# Fitting a Nanobody to a Charged and Greasy Surface

How do you cover a surface where charged and greasy side chains sit side by side? Burying a charge costs it its water, while leaving a hydrophobic patch open wastes an opportunity. Our nanobody meets this problem on a DUF6894 domain-containing protein from an unclassified Mesorhizobium.

Here is the target: MPRYFFDFHNDGEESTDDEGSEWESQQDAIDEAVRALVEITRELLPGTQQKELALRVFDDARGPVATATIRFEVTT

Here is the starting binder: QVQLVESGGGLVRTGGSLRLSCAASGSVLSKNTVKWYRQAPGLQREWIATILVGGLVVYASSVEGRFTGSRENEETVYLYLNNLEPEDTAVYYCEVLVREIDVRYWGQGTQVTVSS

Structure prediction before any mutation:
């Protein structure tokens, strides 16, 4: 199965996925990036007034596939 | 019914290392996000790390660079604790949210004690 890599961005701080994981298709990898990003928000958004989170998906050829982004803001 | 079992805790000196394990039968861990928490006496539970289905790990800032989470196989995930300090003393828990039924499970915890 093809291997994909998911780099995580948190307000400009990046975490690099050095191991990657196997997915049957590019769309399956993109769908997981969306699901993963939602789960991460549960831990990182409470208590914040502004946050930008993203997962960047790369294929095994080091090519960018997609970026999923959440921008969160509380305004008063 | 899901049962999670944490293990690998113990007494260690400052600067030491431990490897914690979270185990469950079947595909419960491999199909769902797994989280690590800790709780010291008299304090609120503190989130430590989230291990996603694909293997990406997101860490709390308090442990980033010292702790490493990983998936071993369908039934086991690890949390490697390095450069431990007395403030890391706590009971460590793993938690899984089974998305299909929106139910959280956690184990009994494993005690980590860091002495100076």

Numbering runs sequentially along each chain, without an antibody scheme. All structures and outcomes are computed, and none has been measured. We compare each trial with the best design so far, the reference.

## Trial 1: L56R

Binder Leu56, in CDR2, only grazes target Phe6, Phe8, Asp17 and Leu55. For L56R, the predicted call is no real difference, so the reference stays.

Arginine packs against target Asp17 and hydrogen-bonds to Ser15 and the backbones of Phe6 and Ser15. Those bonds may only repay the cost of shedding water.

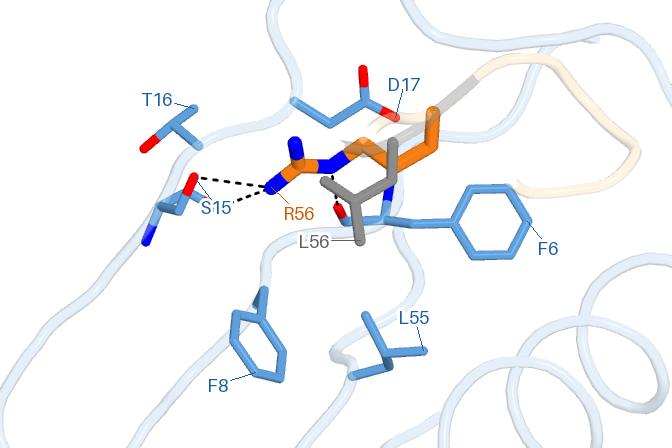
L56R, old side chain gray and new orange, with target residues including Phe6, Ser15 and Asp17 in blue. Throughout, dashed lines are the polar contacts of just the one model drawn; the description keeps to bonds found in a majority of the models.

## Trial 2: L52D/L56R

Now we pair that mutation with L52D, also in CDR2, where leucine rests on target Ala36 and Ile40. This binder is predicted to be far looser than the reference.

No reliable pose emerges. Since L56R alone is neutral, suspicion falls on aspartate, probably for bringing charge to a nonpolar patch.

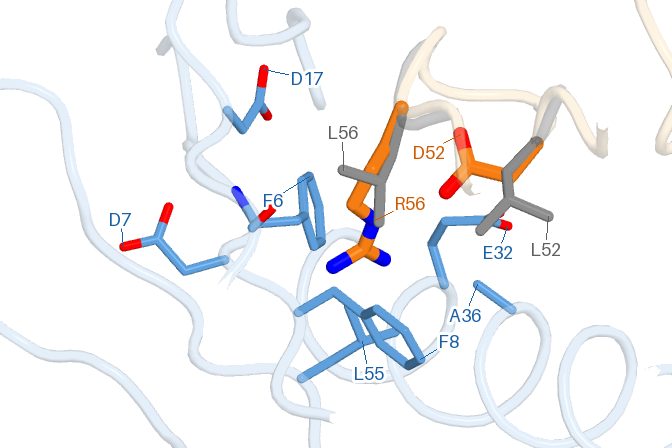
L52D/L56R laid onto the earlier design's pose, near target Phe6, Asp17 and Ala36.

## Trial 3: R99D

Binder Arg99, in CDR3, leans on target Arg35, positive against positive. In silico, R99D's affinity is on par with the reference, and we leave it behind.

Aspartate forms a salt bridge with target Arg35. Perhaps water screens that attraction, or lost packing cancels it.

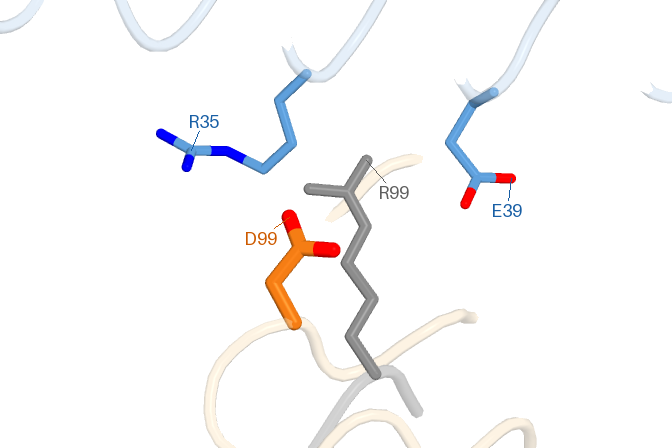
R99D beside target Arg35 and Glu39.

## Trial 4: T50I

Binder Thr50, in CDR2, scarcely reaches target Glu43. If tested, T50I is expected to come out ahead, and it becomes the reference.

Isoleucine packs against target Ile40 and Glu43. A larger, hydrocarbon side chain plausibly covers this stretch of helix better.

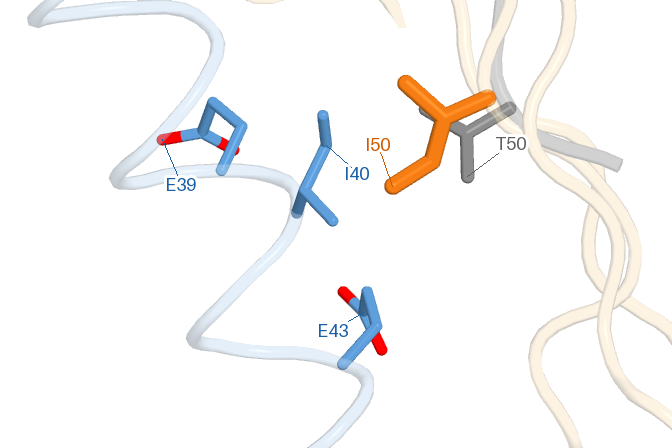
T50I with target Glu39, Ile40 and Glu43.

## Trial 5: I50R/R99E

We replace that isoleucine along with binder Arg99, which now touches target Trp23 and Arg35 and pairs with Glu32. Scoring places I50R/R99E below the reference in predicted binding.

Arg50 bridges to target Glu39 and Glu43, but binder Lys35 loses its bridge to Glu39, and Glu99 hardly reaches target Arg35. The new arginine may simply compete with the lysine, though either mutation could be responsible.

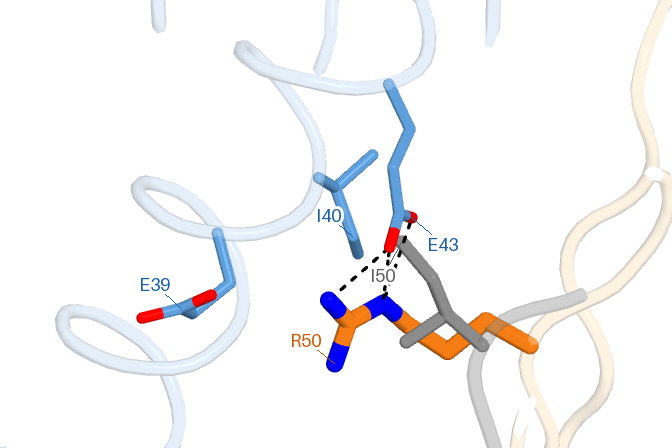
I50R with target Glu39, Ile40 and Glu43.

## Trial 6: V53I/R104H

Binder Val53, in CDR2, touches target Trp23; Arg104, in CDR3, pairs with target Glu39 but sits near positive Arg42. The predicted call for V53I/R104H is better, and both mutations join the reference.

Ile53 keeps the tryptophan contact, while His104 has no steady partner. Target Glu39 trades binder Lys35 for Thr33 and Ile50. A snugger fit or reduced repulsion could explain the gain; we cannot separate them.

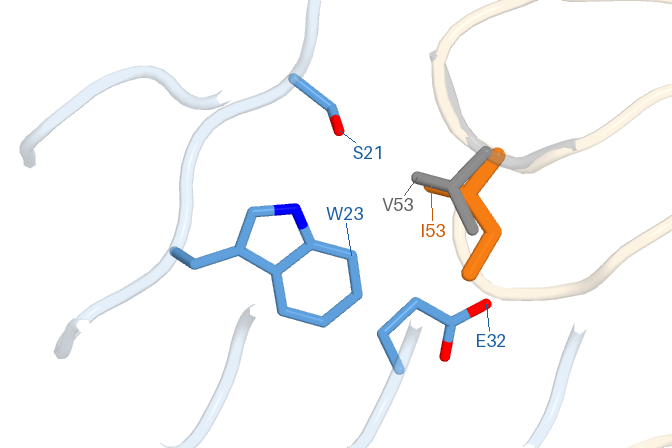
V53I near target Ser21, Trp23 and Glu32.

## Trial 7: I50T/H104R

Binder Ile50 now lies against target Glu39 and Ile40, and His104 is unengaged. With I50T/H104R, the modelled binding is far looser than the reference's.

Thr50 only brushes target Glu43, and Arg104 returns beside target Glu39 and Arg42. Restored salt bridges apparently cannot make up for lost packing, consistent with trial 4.

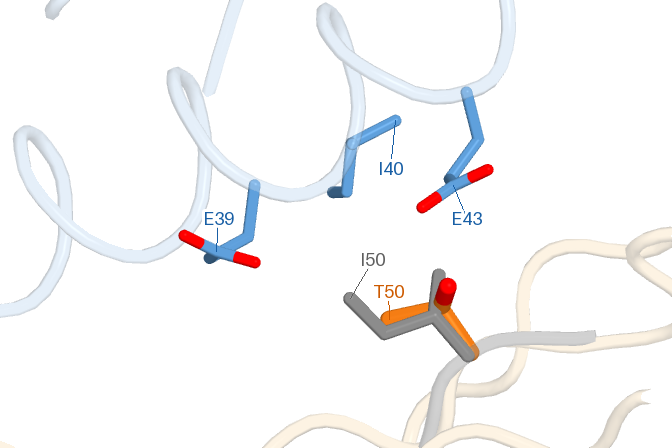
I50T with target Glu39, Ile40 and Glu43.

## Trial 8: T33I/L56F

Binder Thr33, in CDR1, hydrogen-bonds to target Glu39, while Leu56 now rests on target Phe8, Ser15 and Asp17. In silico, affinity declines with T33I/L56F, so the reference stands.

Phe56 extends its reach to target Phe6 and Thr16. Ile33 touches target Ala36 but gives up the hydrogen bond, which may outweigh the added packing.

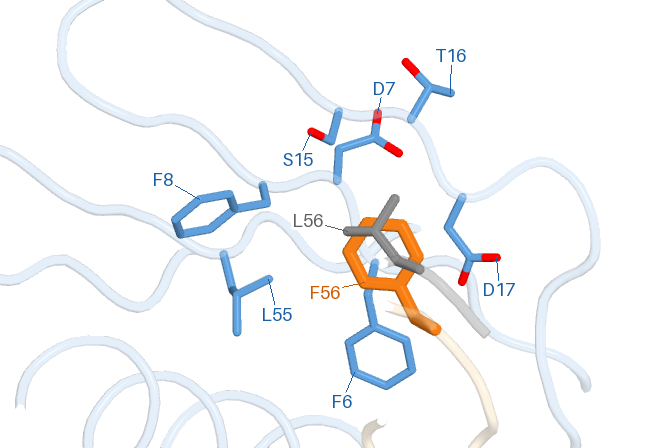
L56F among target Phe6, Phe8, Ser15, Thr16 and Asp17.

## Trial 9: T33R/L56F

We start from the same threonine and leucine, with the same contacts. If tested, T33R/L56F is expected to finish ahead, making it our reference.

Phe56 packs as in trial 8. Arg33 lies on target Ala36 and forms salt bridges with Glu32 and Glu39. Binder Lys35 regains target Glu39, and the backbone of binder Ile53 bonds to target Glu32, which binder Arg99 releases. Only position 33 distinguishes these two trials, so arginine earns that difference, probably by complementing the acidic helix.

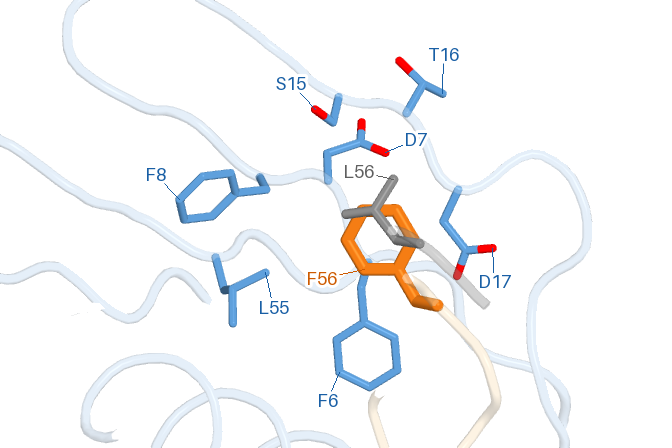
L56F beside target Phe6, Phe8 and Thr16.

## Trial 10: V58Y/L97Y

Binder Val58, in CDR2, nestles against target Phe8 and Ile40; Leu97, in CDR3, skims target Glu39 and Arg42. Computed scoring puts V58Y/L97Y far below the reference.

Tyr58 keeps valine's partners and hydrogen-bonds to target Asn10, while Tyr97 remains peripheral. Binder Ile53, Phe56 and Glu64 each lose a contact, suggesting that added bulk shifts the fit.

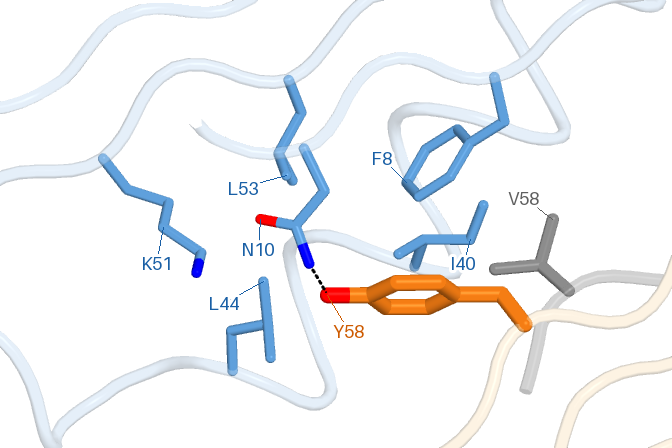
V58Y near target Phe8, Asn10 and Ile40.

## Trial 11: L52F/V58Q

Binder Leu52 touches target Ala36, and Val58 covers target Phe8 and Ile40. For L52F/V58Q, the predicted call is far worse.

There is no trustworthy pose to read contacts from. Crowding at 52 or polarity at 58 are both plausible causes.

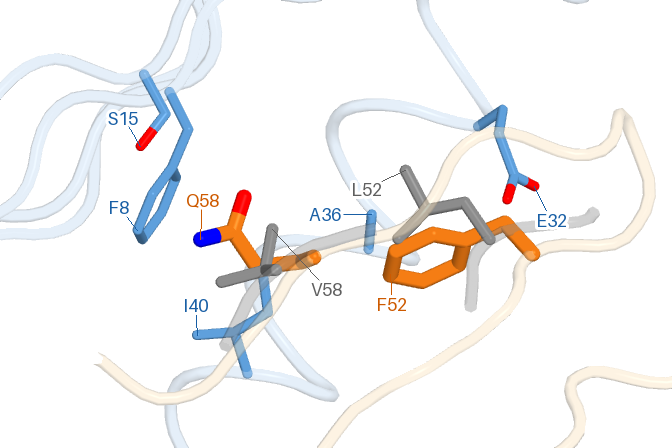
L52F/V58Q with target Phe8, Ala36 and Ile40.

## Trial 12: K35A/G54E

Binder Lys35, in CDR1, bridges target Glu39 and Glu43; Gly54, in CDR2, grazes target Gly20, Ser21 and Trp23. K35A/G54E is predicted to bind far more loosely than the reference.

The placement is again uncertain. Alanine cannot form those bridges, and glutamate may crowd the loop, but neither mutation is tested alone.

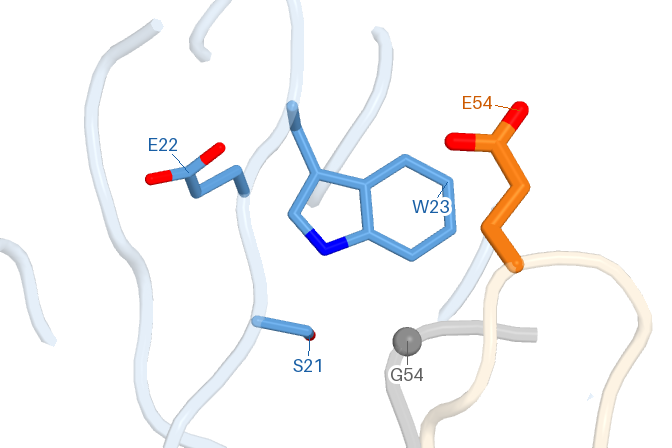
G54E beside target Ser21, Glu22 and Trp23.

## Trial 13: I50T/I53P

Binder Ile50 contacts target Ile40, while Ile53 touches target Trp23 and bonds through its backbone to Glu32. In silico, affinity falls sharply with I50T/I53P.

Thr50 finds no lasting contact, and Pro53 makes only glancing ones. Proline lacks a backbone NH, so lost hydrogen bonding probably compounds lost packing.

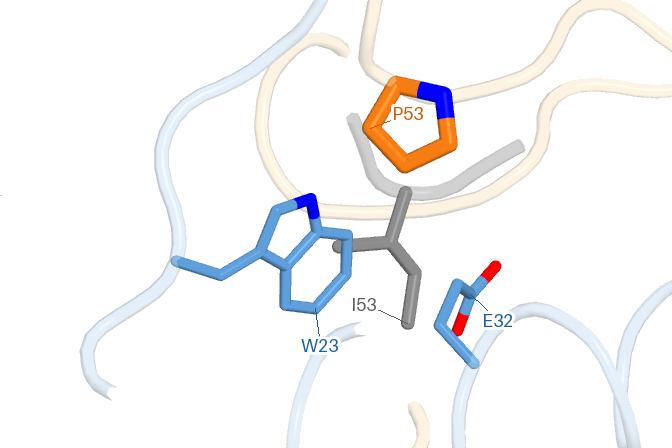
I53P with target Trp23 and Glu32.

## Trial 14: L52K

Here we change only binder Leu52, which sits on target Ala36. If tested, L52K is expected to trail far behind the reference.

Lysine contacts target Phe6 instead, and binder Ile53 loses its hold on target Glu32. Alongside trial 2, this suggests that neither charge suits this position.

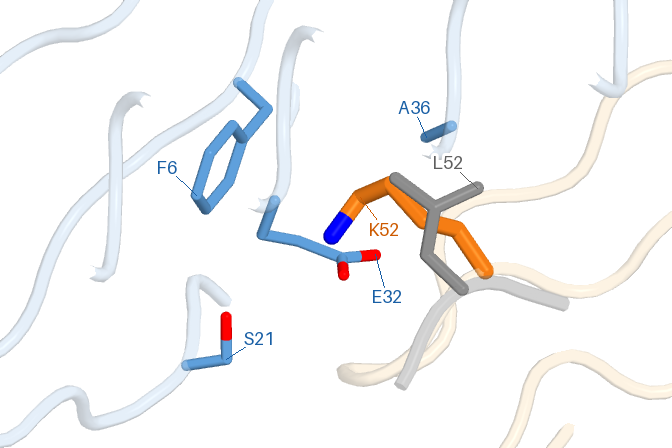
L52K near target Phe6, Glu32 and Ala36.

## Trial 15: R33L/R99H

Binder Arg33 bridges target Glu32 and Glu39, and Arg99 adjoins target Arg35. Scoring places R33L/R99H below the reference in predicted binding.

Leu33 packs along target Arg35, Ala36 and Glu39, and His99 still touches Arg35. Losing the salt bridges likely costs more than easing repulsion returns.

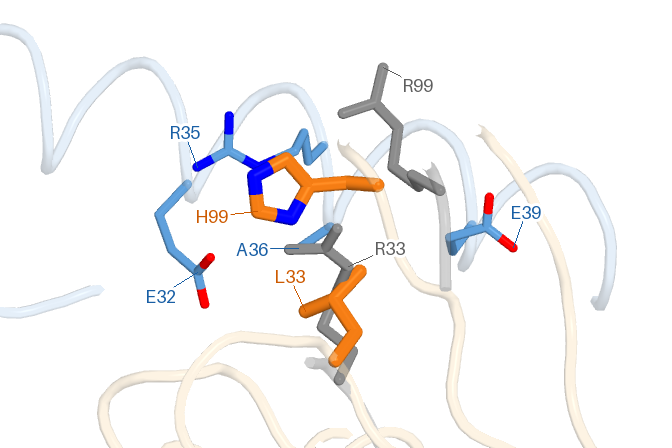
R33L/R99H with target Glu32, Arg35, Ala36 and Glu39.

## Trial 16: R33Y/R99Y

The same arginines, with the same partners, now become tyrosines. The predicted call for R33Y/R99Y is far worse.

Tyr33 packs broadly and hydrogen-bonds to target Glu32 and the Ala36 backbone, while Tyr99 meets target Arg35. Yet the salt bridges vanish, and binder Ile50 and Ile53 lose contacts. The rings may push CDR2 out of place.

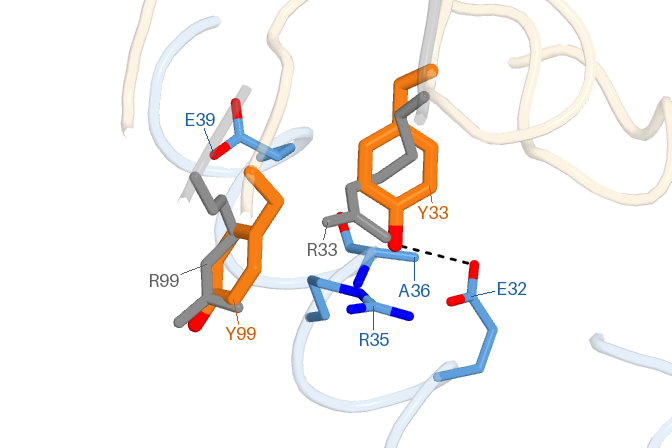
R33Y/R99Y with target Glu32, Arg35, Ala36 and Glu39.

## What this target wants

The best design comes from trial 9 and carries T33R/T50I/V53I/L56F/R104H. It has a confidently modelled interface and is predicted to bind far better than the start.

Here is its sequence: QVQLVESGGGLVRTGGSLRLSCAASGSVLSKNRVKWYRQAPGLQREWIAIILIGGFVVYASSVEGRFTGSRENEETVYLYLNNLEPEDTAVYYCEVLVREIDVHYWGQGTQVTVSS

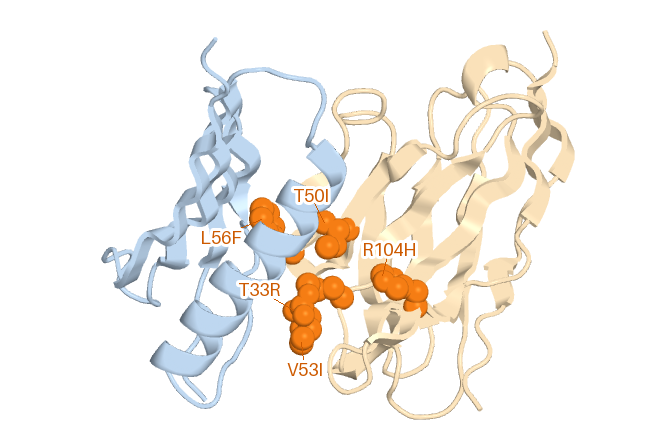
The final complex, target pale blue and binder pale orange, with side chains that differ from the start as orange spheres.

The predictions favor positive side chains at binder positions 33 and 35, facing target Glu32, Glu39 and Glu43, with binder framework residues Tyr37 and Trp47 also meeting Glu43. They favor a hydrophobic CDR2: Ile50 and Val58 on target Ile40, Leu52 on target Ala36, and Ile53 on target Trp23. Binder Phe56 covers the target's strands, although its own benefit, like those of Ile53 and His104, is never isolated.

They disfavor charge at binder position 52 and threonine at 50. Paired mutations also caution against proline at 53, larger residues at 58, and removing the positive charges at 33 and 35. Throughout, the predictions tend to favor new contacts that leave the CDR2 packing in place.